# Reshaping a nanobody surface, one mutation at a time, against a Nif11-like leader peptide precursor

The target is a Nif11-like leader peptide family RiPP precursor from Cyanobium. RiPP precursors are peptides made by the ribosome and then chemically modified by enzymes.

Target sequence: MNLDKSWVRLPSSPSGNRPSEFFIAFIKLIEKDEELQSKIKVAEDHEQIIDIAESAGFTFSCLELRTYSSDLSAHYFPWATKGNEFRRNFFKRKE

The binder is a nanobody, a single antibody domain that reaches its target mainly through three loops, CDR1, CDR2 and CDR3.

Starting nanobody sequence: EVQLVESGGGVVQPGGSLRLSCVASRITEPIEIVAWYRQTPGNQRDWLATILLTGSAGYADSVKGRFTVSRDNAKNTVYLQMNSLRPEDTALYYCRDVEGDYWGQGTLVTVSS

In silico complex, binder last:
């Protein structure tokens, strides 16, 4: 079954493992907002995506974003079509 | 076309409280995602809080624990309860229909001793 642009498919729900309502709402907004897509595509790390989301009115953790990043394969995600090392570095904590 | 009107702003001393209202009109269904922002002169609007149609709410770190967003869907109204106000909370406060990208005209909050 083919899925929309943001998700290959919505993540399955093994007991207690679901994206938050805010995470889902943000992903749905991105699907229809080309300006937001452009901002996401050029993000350099996960902190920039969290900042972009907060500016758009959505809050979620880096852990949640990382957890579901492999399910987010649309062309405007910076890790799309990149290897696992790129994804790991994108989500690496910086202090 | 959605119309949003904020109210409840005013002058209050530090440590005080205010309750803002955002009334939506010209709608056929309740707004799914409503957010509050504030703006100081020369700066971009800062996100503060969002409430979903379900009642679930999220907050920016700067206001978490002091501000509470709530809604009354029968009245098409969203509220922002602001407690423990500080001078840095002085700003023009806006509500927004996030999906439609509609904004109110804002209500001014001044926190001054």
């Amino acid at each position: 079954m083919n899925l929309d642009k943001s998700w290959v498919r919505l993540p399955s729900s093994p007991s207690g493992n679901r994206p938050s309502e805010f995470f889902i709402a943000f992903i749905k907004l991105i699907e229809k907002d080309e300006e937001l897509q452009s901002k996401i595509k050029v993000a350099e790390d996960h902190e920039q995506i969290i900042d972009i989301a907060e500016s758009a009115g959505f809050t979620f953790s880096c852990l949640e974003l990382r957890t579901y990043s492999s399910d987010l394969s649309a062309h405007y995600f910076p890790w799309a079509t990149k290897g696992n090392e790129f994804r790991r570095n994108f989500f690496k904590r910086k202090e | 076309e959605v119309q949003l009107v904020e109210s409840g702003g005013g002058v209050v001393q530090p440590g005080g409280s205010l309750r803002l209202s955002c009334v939506a009109s010209r709608i056929t269904e309740p707004i799914e995602i409503v957010a509050w922002y504030r703006q100081t002169p020369g700066n971009q609007r800062d996100w503060l809080a969002t409430i979903l149609l379900t009642g679930s709410a999220g907050y920016a770190d700067s206001v978490k624990g002091r501000f509470t967003v709530s809604r009354d869907n029968a009245k098409n109204t969203v509220y922002l309860q602001m407690n423990s106000l500080r001078p840095e909370d002085t700003a023009l406060y806006y509500c927004r229909d996030v999906e439609g990208d509609y904004w109110g005209q804002g209500t001014l909050v001044t926190v001054s001793s």

Both chains are numbered sequentially from their first residue, so the nanobody numbers do not follow an antibody numbering scheme. Structures and binding outcomes here are all computed; none has been measured.

## The site and the starting contacts

The target surface has two parts. One is a helical stretch that presents E21, F22, A25, K28, L29 and K32, a mixture of acidic, greasy and basic side chains. The other begins with helical residues E54, S55 and A56 and runs into a loop of G57, F58 and T59.

In the starting model, the nanobody's CDR2 covers the E21 and F22 end. Binder L52 lies against both residues, while binder T54 and S56 each hydrogen-bond to target E21. Binder T50 touches target F22 and hydrogen-bonds to the backbone of target G57.

Binder I33 in CDR1 and V98 in CDR3 both rest on target F58. Next to V98, binder E99 forms a salt bridge with target K32. Two framework residues complete the interface: binder Y37 hydrogen-bonds to the backbone of target S55, and binder W47 sits against target E54, G57 and T59.

Each design below carries one new mutation and is compared with the parent sequence, meaning the best design so far. A mutation that improves the prediction stays in the parent; any other is dropped.

## Design 1: T50L

T50L is a predicted loss for binding. In the starting sequence, CDR2 residue T50 contacts target F22 and hydrogen-bonds to the backbone of target G57. The model gives no reliable placement for L50, so its new contacts cannot be described. A likely factor is polarity: leucine's side chain cannot form the hydrogen bond that threonine makes. The parent sequence remains the starting one.

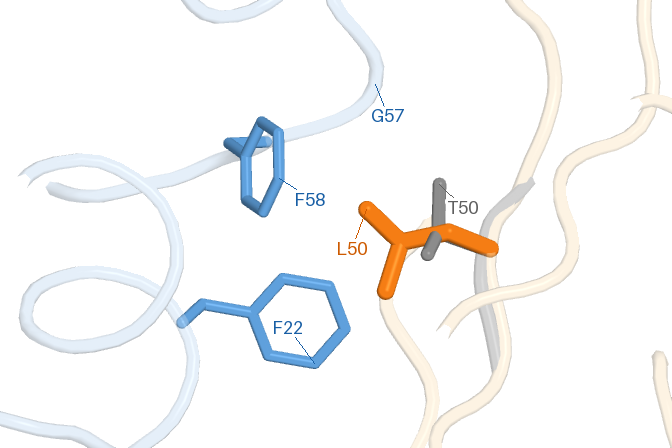
Close-up of T50L near target F22, G57 and F58, with the old side chain in gray, the new one in orange and the target's residues in blue, the variant being laid onto the earlier design's pose. Throughout, dashed lines are the polar contacts of just the one model drawn; the text goes by what most predictions agree on, which may be fewer bonds.

## Design 2: G58Q

G58Q is likely, relative to the parent sequence, to be beneficial for binding the target. Glycine at CDR2 position 58 has no side chain to offer and makes only marginal contact with target F22 and T59. Q58 lies against both residues and forms hydrogen bonds to T59 and to its backbone.

Nearby, binder S56 gains contact with target F22, while binder T50 gives up its own. The probable benefit is a longer, polar side chain where there was none. G58Q is kept, and the parent sequence now carries Q58.

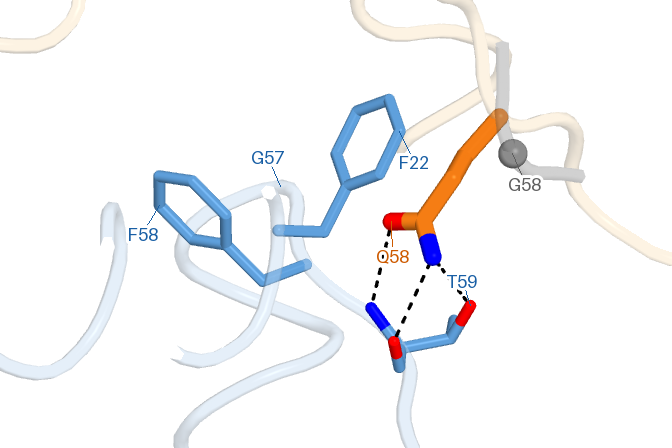
Close-up of G58Q with target F22, G57, F58 and T59.

## Design 3: S56Y

Introduce S56Y and what you get is a predicted decline in binding. In the parent, CDR2 residue S56 hydrogen-bonds to target E21 and touches target F22. Y56 lies against both residues, but the hydrogen bond to E21 is gone.

Two other binder residues pick up contacts, T50 with target F22 and E99 with target L29, yet the prediction still falls. Losing the polar link to an acidic residue may cost more than the added aromatic surface returns. S56 stays.

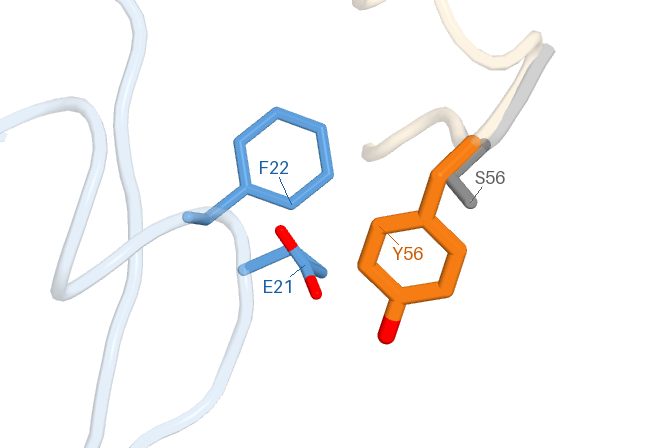
Close-up of S56Y with target E21 and F22.

## Design 4: Q58N

For the binder carrying Q58N, the predicted association with the target is disfavored relative to the parent sequence. Asparagine has the same amide group as glutamine on a shorter side chain. N58 keeps its contact with target F22 and a hydrogen bond to target T59, but loses the hydrogen bond to T59's backbone and the packing against that residue.

Binder T50 regains contact with target F22, which does not rescue the prediction. The shorter reach is the likely problem, in keeping with the gain seen when glycine became glutamine. Q58 stays.

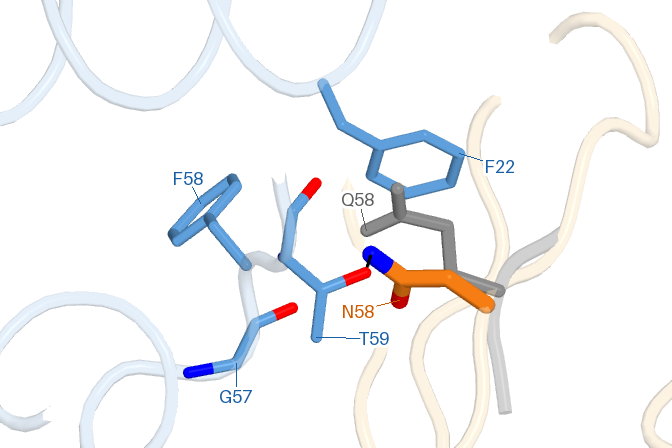
Close-up of Q58N with target F22, G57, F58 and T59.

## Design 5: T54S

T54S is a predicted gain for binding. CDR2 residue T54 hydrogen-bonds to target E21, and S54 does the same. Serine keeps the hydroxyl group and drops a methyl group, so the side chain is smaller but still polar.

The listed contacts are identical before and after, so they do not explain the improvement. T54S is kept, and the parent sequence now carries both Q58 and S54.

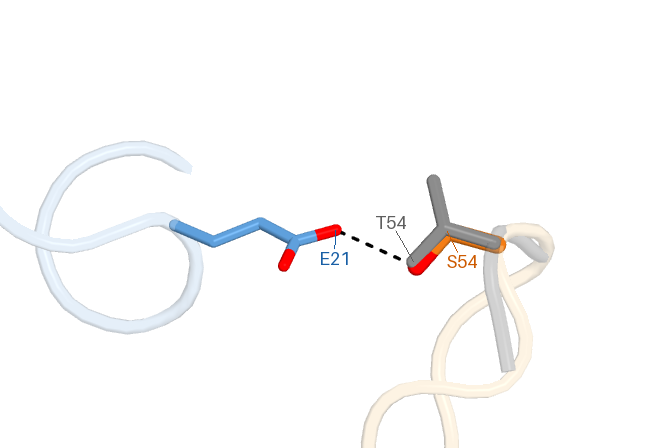
Close-up of T54S with target E21.

## Design 6: T50D

T50D is likely, relative to the parent sequence, to be strongly detrimental to binding the target. By this stage T50 is credited with one contact, its hydrogen bond to the backbone of target G57. The model offers no dependable position for D50, so there is no new set of contacts to compare.

Aspartate is close to threonine in size but brings a negative charge, and that charge is the probable liability beside a surface that includes greasy F22 and F58. T50 stays.

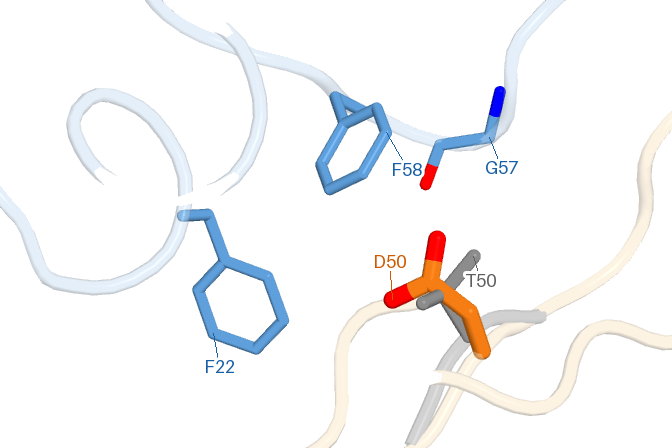
Close-up of T50D near target F22, G57 and F58, with the variant laid onto the earlier design's pose.

## Design 7: V98W

Introduce V98W and what you get is a large predicted decline in binding. In the parent, CDR3 residue V98 nestles against target L29 and F58. W98 keeps both contacts, adds target L36 and A56, and hydrogen-bonds to the backbone of A56. Binder T50 also gains contact with target F22.

The contact list grows while the prediction drops sharply, so the contacts alone do not explain the result. Tryptophan's much greater bulk may be hard to accommodate here. V98 stays.

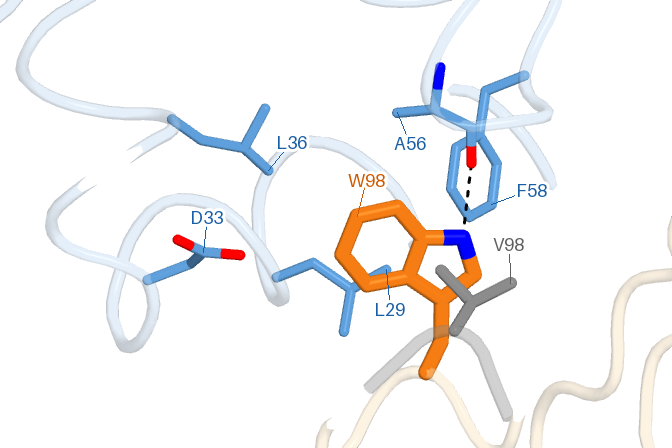
Close-up of V98W with target L29, D33, L36, A56 and F58.

## Design 8: E99Y

For the binder carrying E99Y, the predicted association with the target is favored over the parent sequence. CDR3 residue E99 forms a salt bridge with target K32 and also touches K32 and L29. Y99 gives up the salt bridge. In return it lies against target A25, K28 and L29 and hydrogen-bonds to the backbone of A25.

The aromatic ring probably suits this mixed patch, where it can cover greasy residues and still form a polar contact. E99Y is kept, and the parent sequence now carries Q58, S54 and Y99. It is the reference for each design that follows unless another mutation is kept.

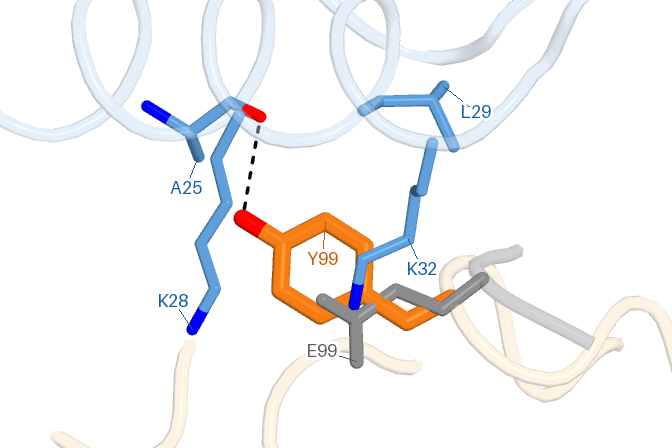
Close-up of E99Y with target A25, K28, L29 and K32.

## Design 9: V98I

V98I is predicted to be binding-neutral. V98 touches target L29 and F58, and I98 touches the same pair. The neighboring binder residue Y99 gains contact with target K32, with no clear effect on the prediction.

Isoleucine is only slightly larger than valine and just as greasy, which probably explains why it substitutes so quietly. V98 stays.

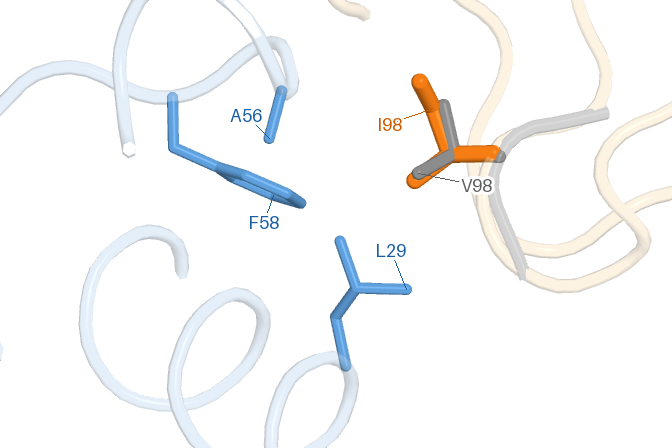
Close-up of V98I with target L29, A56 and F58.

## Design 10: E29V

E29V is likely, relative to the parent sequence, to be neutral for binding the target. CDR1 residue E29 has no steady contact with the target, and neither does V29. The mutation removes a negative charge and adds a greasy side chain, but apparently too far from the target for either change to matter much. E29 stays.

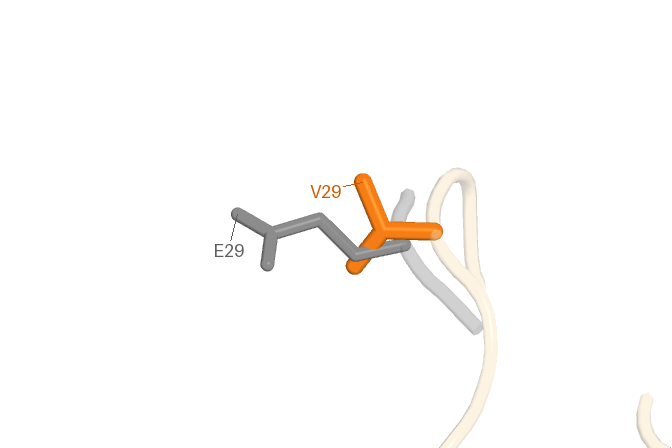
Close-up of E29V, with no target residue close enough to be drawn.

## Design 11: L52R

Introduce L52R and what you get is a large predicted decline in binding. CDR2 residue L52 lies against target E21 and F22. R52 has no placement the model can support, so its contacts remain unknown.

Arginine could in principle attract acidic E21, but any such benefit does not show in the prediction. Replacing a greasy side chain with a long, charged one beside F22 is the likely cost. L52 stays.

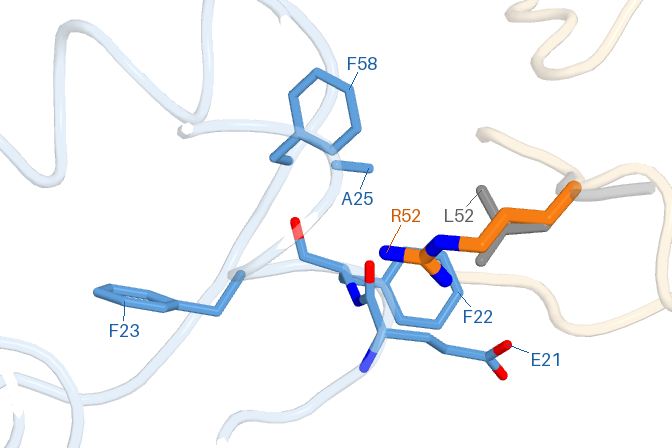
Close-up of L52R near target E21, F22, F23, A25 and F58, with the variant laid onto the earlier design's pose.

## Design 12: I33V

For the binder carrying I33V, the predicted association with the target is on par with the parent sequence. CDR1 residue I33 rests on target F58, and V33 keeps that contact. Valine is a little smaller but equally greasy, so the character of the contact is probably preserved. I33 stays.

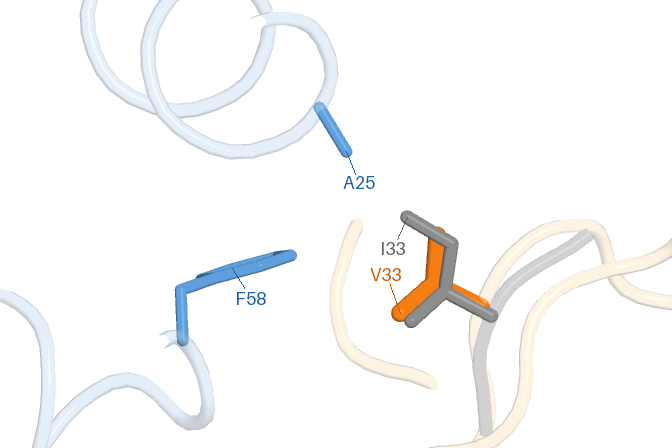
Close-up of I33V with target A25 and F58.

## Design 13: A57T

A57T is predicted to be binding-neutral. CDR2 residue A57 only grazes target F22, and T57 does no more. Binder V98 loses its contact with target L29, but the prediction hardly moves. A side chain with so little contact probably has little influence. A57 stays.

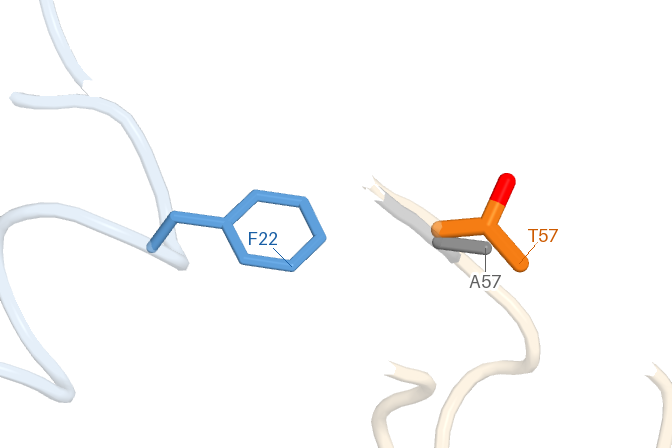
Close-up of A57T with target F22.

## Design 14: L52Y

L52Y is likely, relative to the parent sequence, to be strongly detrimental to binding the target. Y52 retains leucine's contacts with target E21 and F22 and adds A25 and F58. Binder V98, meanwhile, loses its contact with target L29.

Once again, more contacts at the mutated position do not bring a better prediction. The tyrosine ring is larger than leucine's side chain, and its size may be poorly tolerated here. L52 stays.

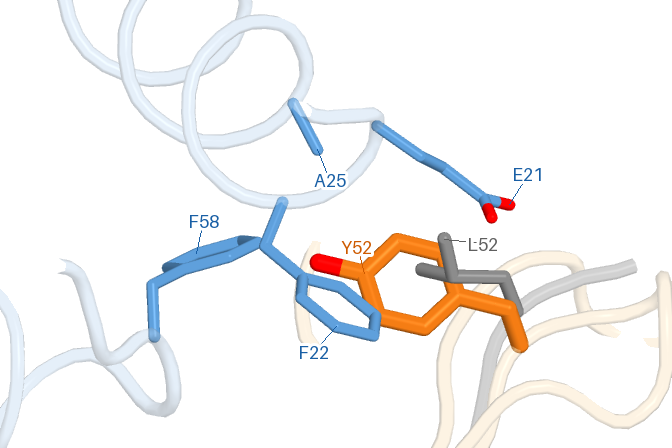
Close-up of L52Y with target E21, F22, A25 and F58.

## Design 15: L52D

Introduce L52D and what you get is a predicted decline in binding. D52 still touches target F22 but no longer E21, and binder S56 loses its hydrogen bond to E21. Aspartate and E21 are both negatively charged, so repulsion is a reasonable explanation. The decline is plain but smaller than those predicted for R52 and Y52, a difference the contacts do not explain. L52 stays.

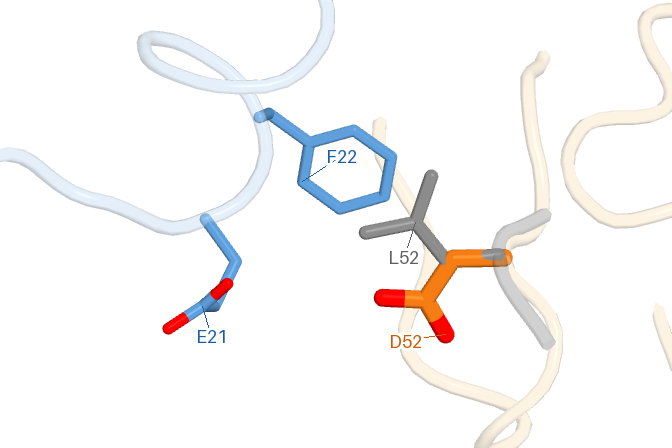
Close-up of L52D with target E21 and F22.

## Design 16: A57F

For the binder carrying A57F, the predicted association with the target is on par with the parent sequence. F57 makes the same marginal contact with target F22 that alanine does. Even a large aromatic side chain gains no real hold from this position, which probably points to the edge of the interface. A57 stays.

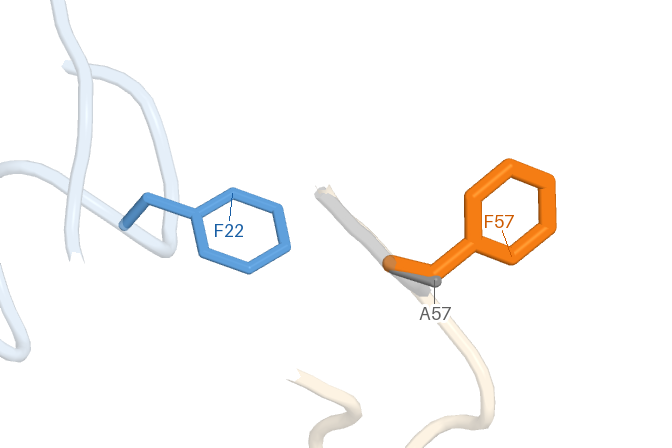
Close-up of A57F with target F22.

## Design 17: T50H

T50H is a large predicted loss for binding. T50 hydrogen-bonds to the backbone of target G57, while H50 has no placement the model can vouch for. Histidine is polar, so polarity alone does not seem to be enough at this position; its larger ring is a likely obstacle. T50 stays.

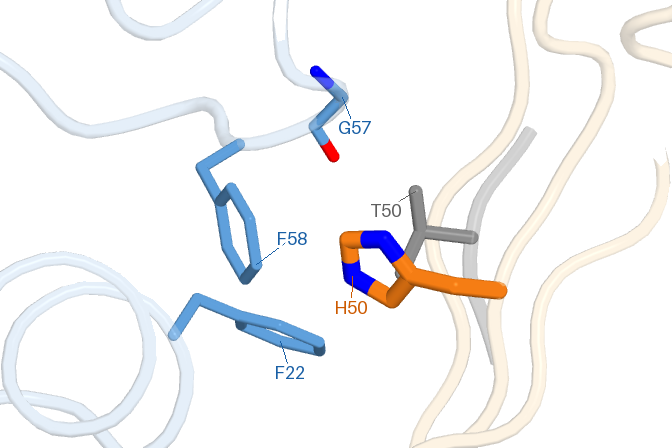
Close-up of T50H near target F22, G57 and F58, with the variant laid onto the earlier design's pose.

## The final design

The best design overall is the one reached with E99Y. It carries G58Q, T54S and E99Y, and its predicted improvement over the starting nanobody is large.

Final nanobody sequence: EVQLVESGGGVVQPGGSLRLSCVASRITEPIEIVAWYRQTPGNQRDWLATILLSGSAQYADSVKGRFTVSRDNAKNTVYLQMNSLRPEDTALYYCRDVYGDYWGQGTLVTVSS

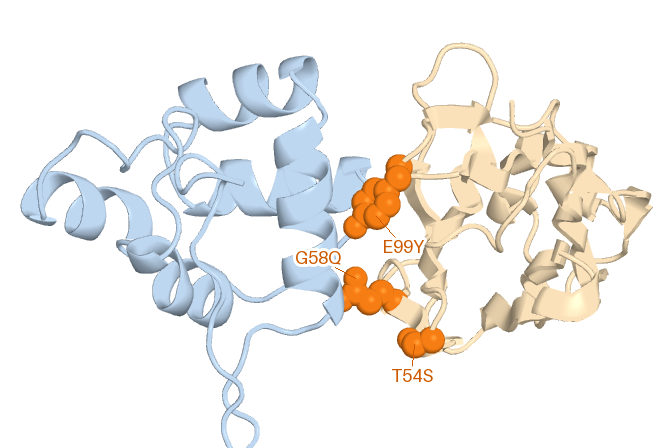
The whole final complex, with the target in pale blue, the binder in pale orange and the side chains that differ from the start shown as orange spheres.

## What this target wants from a binder

The predictions favor a CDR2 that combines one greasy anchor with several polar contacts. At position 52, keep leucine against target E21 and F22: arginine, tyrosine and aspartate are all predicted to be worse. At position 50, keep threonine, which is small and able to hydrogen-bond to the backbone of G57. Leucine, aspartate and histidine all fail there in the model.

Around target E21, small hydroxyl side chains do well. Serine is favored over threonine at position 54, though the contacts do not say why, and serine is favored over tyrosine at position 56. At position 58, glutamine's length appears useful for reaching target T59, since both glycine and asparagine fare worse.

In CDR3, position 98 calls for a compact greasy residue against target L29 and F58. Valine and isoleucine are predicted to be equivalent, whereas tryptophan is far worse. At position 99, tyrosine's contacts with A25, K28 and L29 are favored over glutamate's salt bridge with K32. In CDR1, isoleucine and valine serve equally well at position 33 against target F58.

The final model also shows binder E32 in a salt bridge with target K28, and binder Y37 and W47 holding their starting contacts. None of these three was mutated, so their importance is untested. Positions 29 and 57 seem permissive, but the changes tried there bring no predicted gain.

What to avoid, then, is extra bulk at positions 50, 52 and 98, and charge at positions 50 and 52. It is also unwise to judge a mutation by how many contacts it adds: V98W and L52Y both touch more of the target, and both are predicted to bind far less well.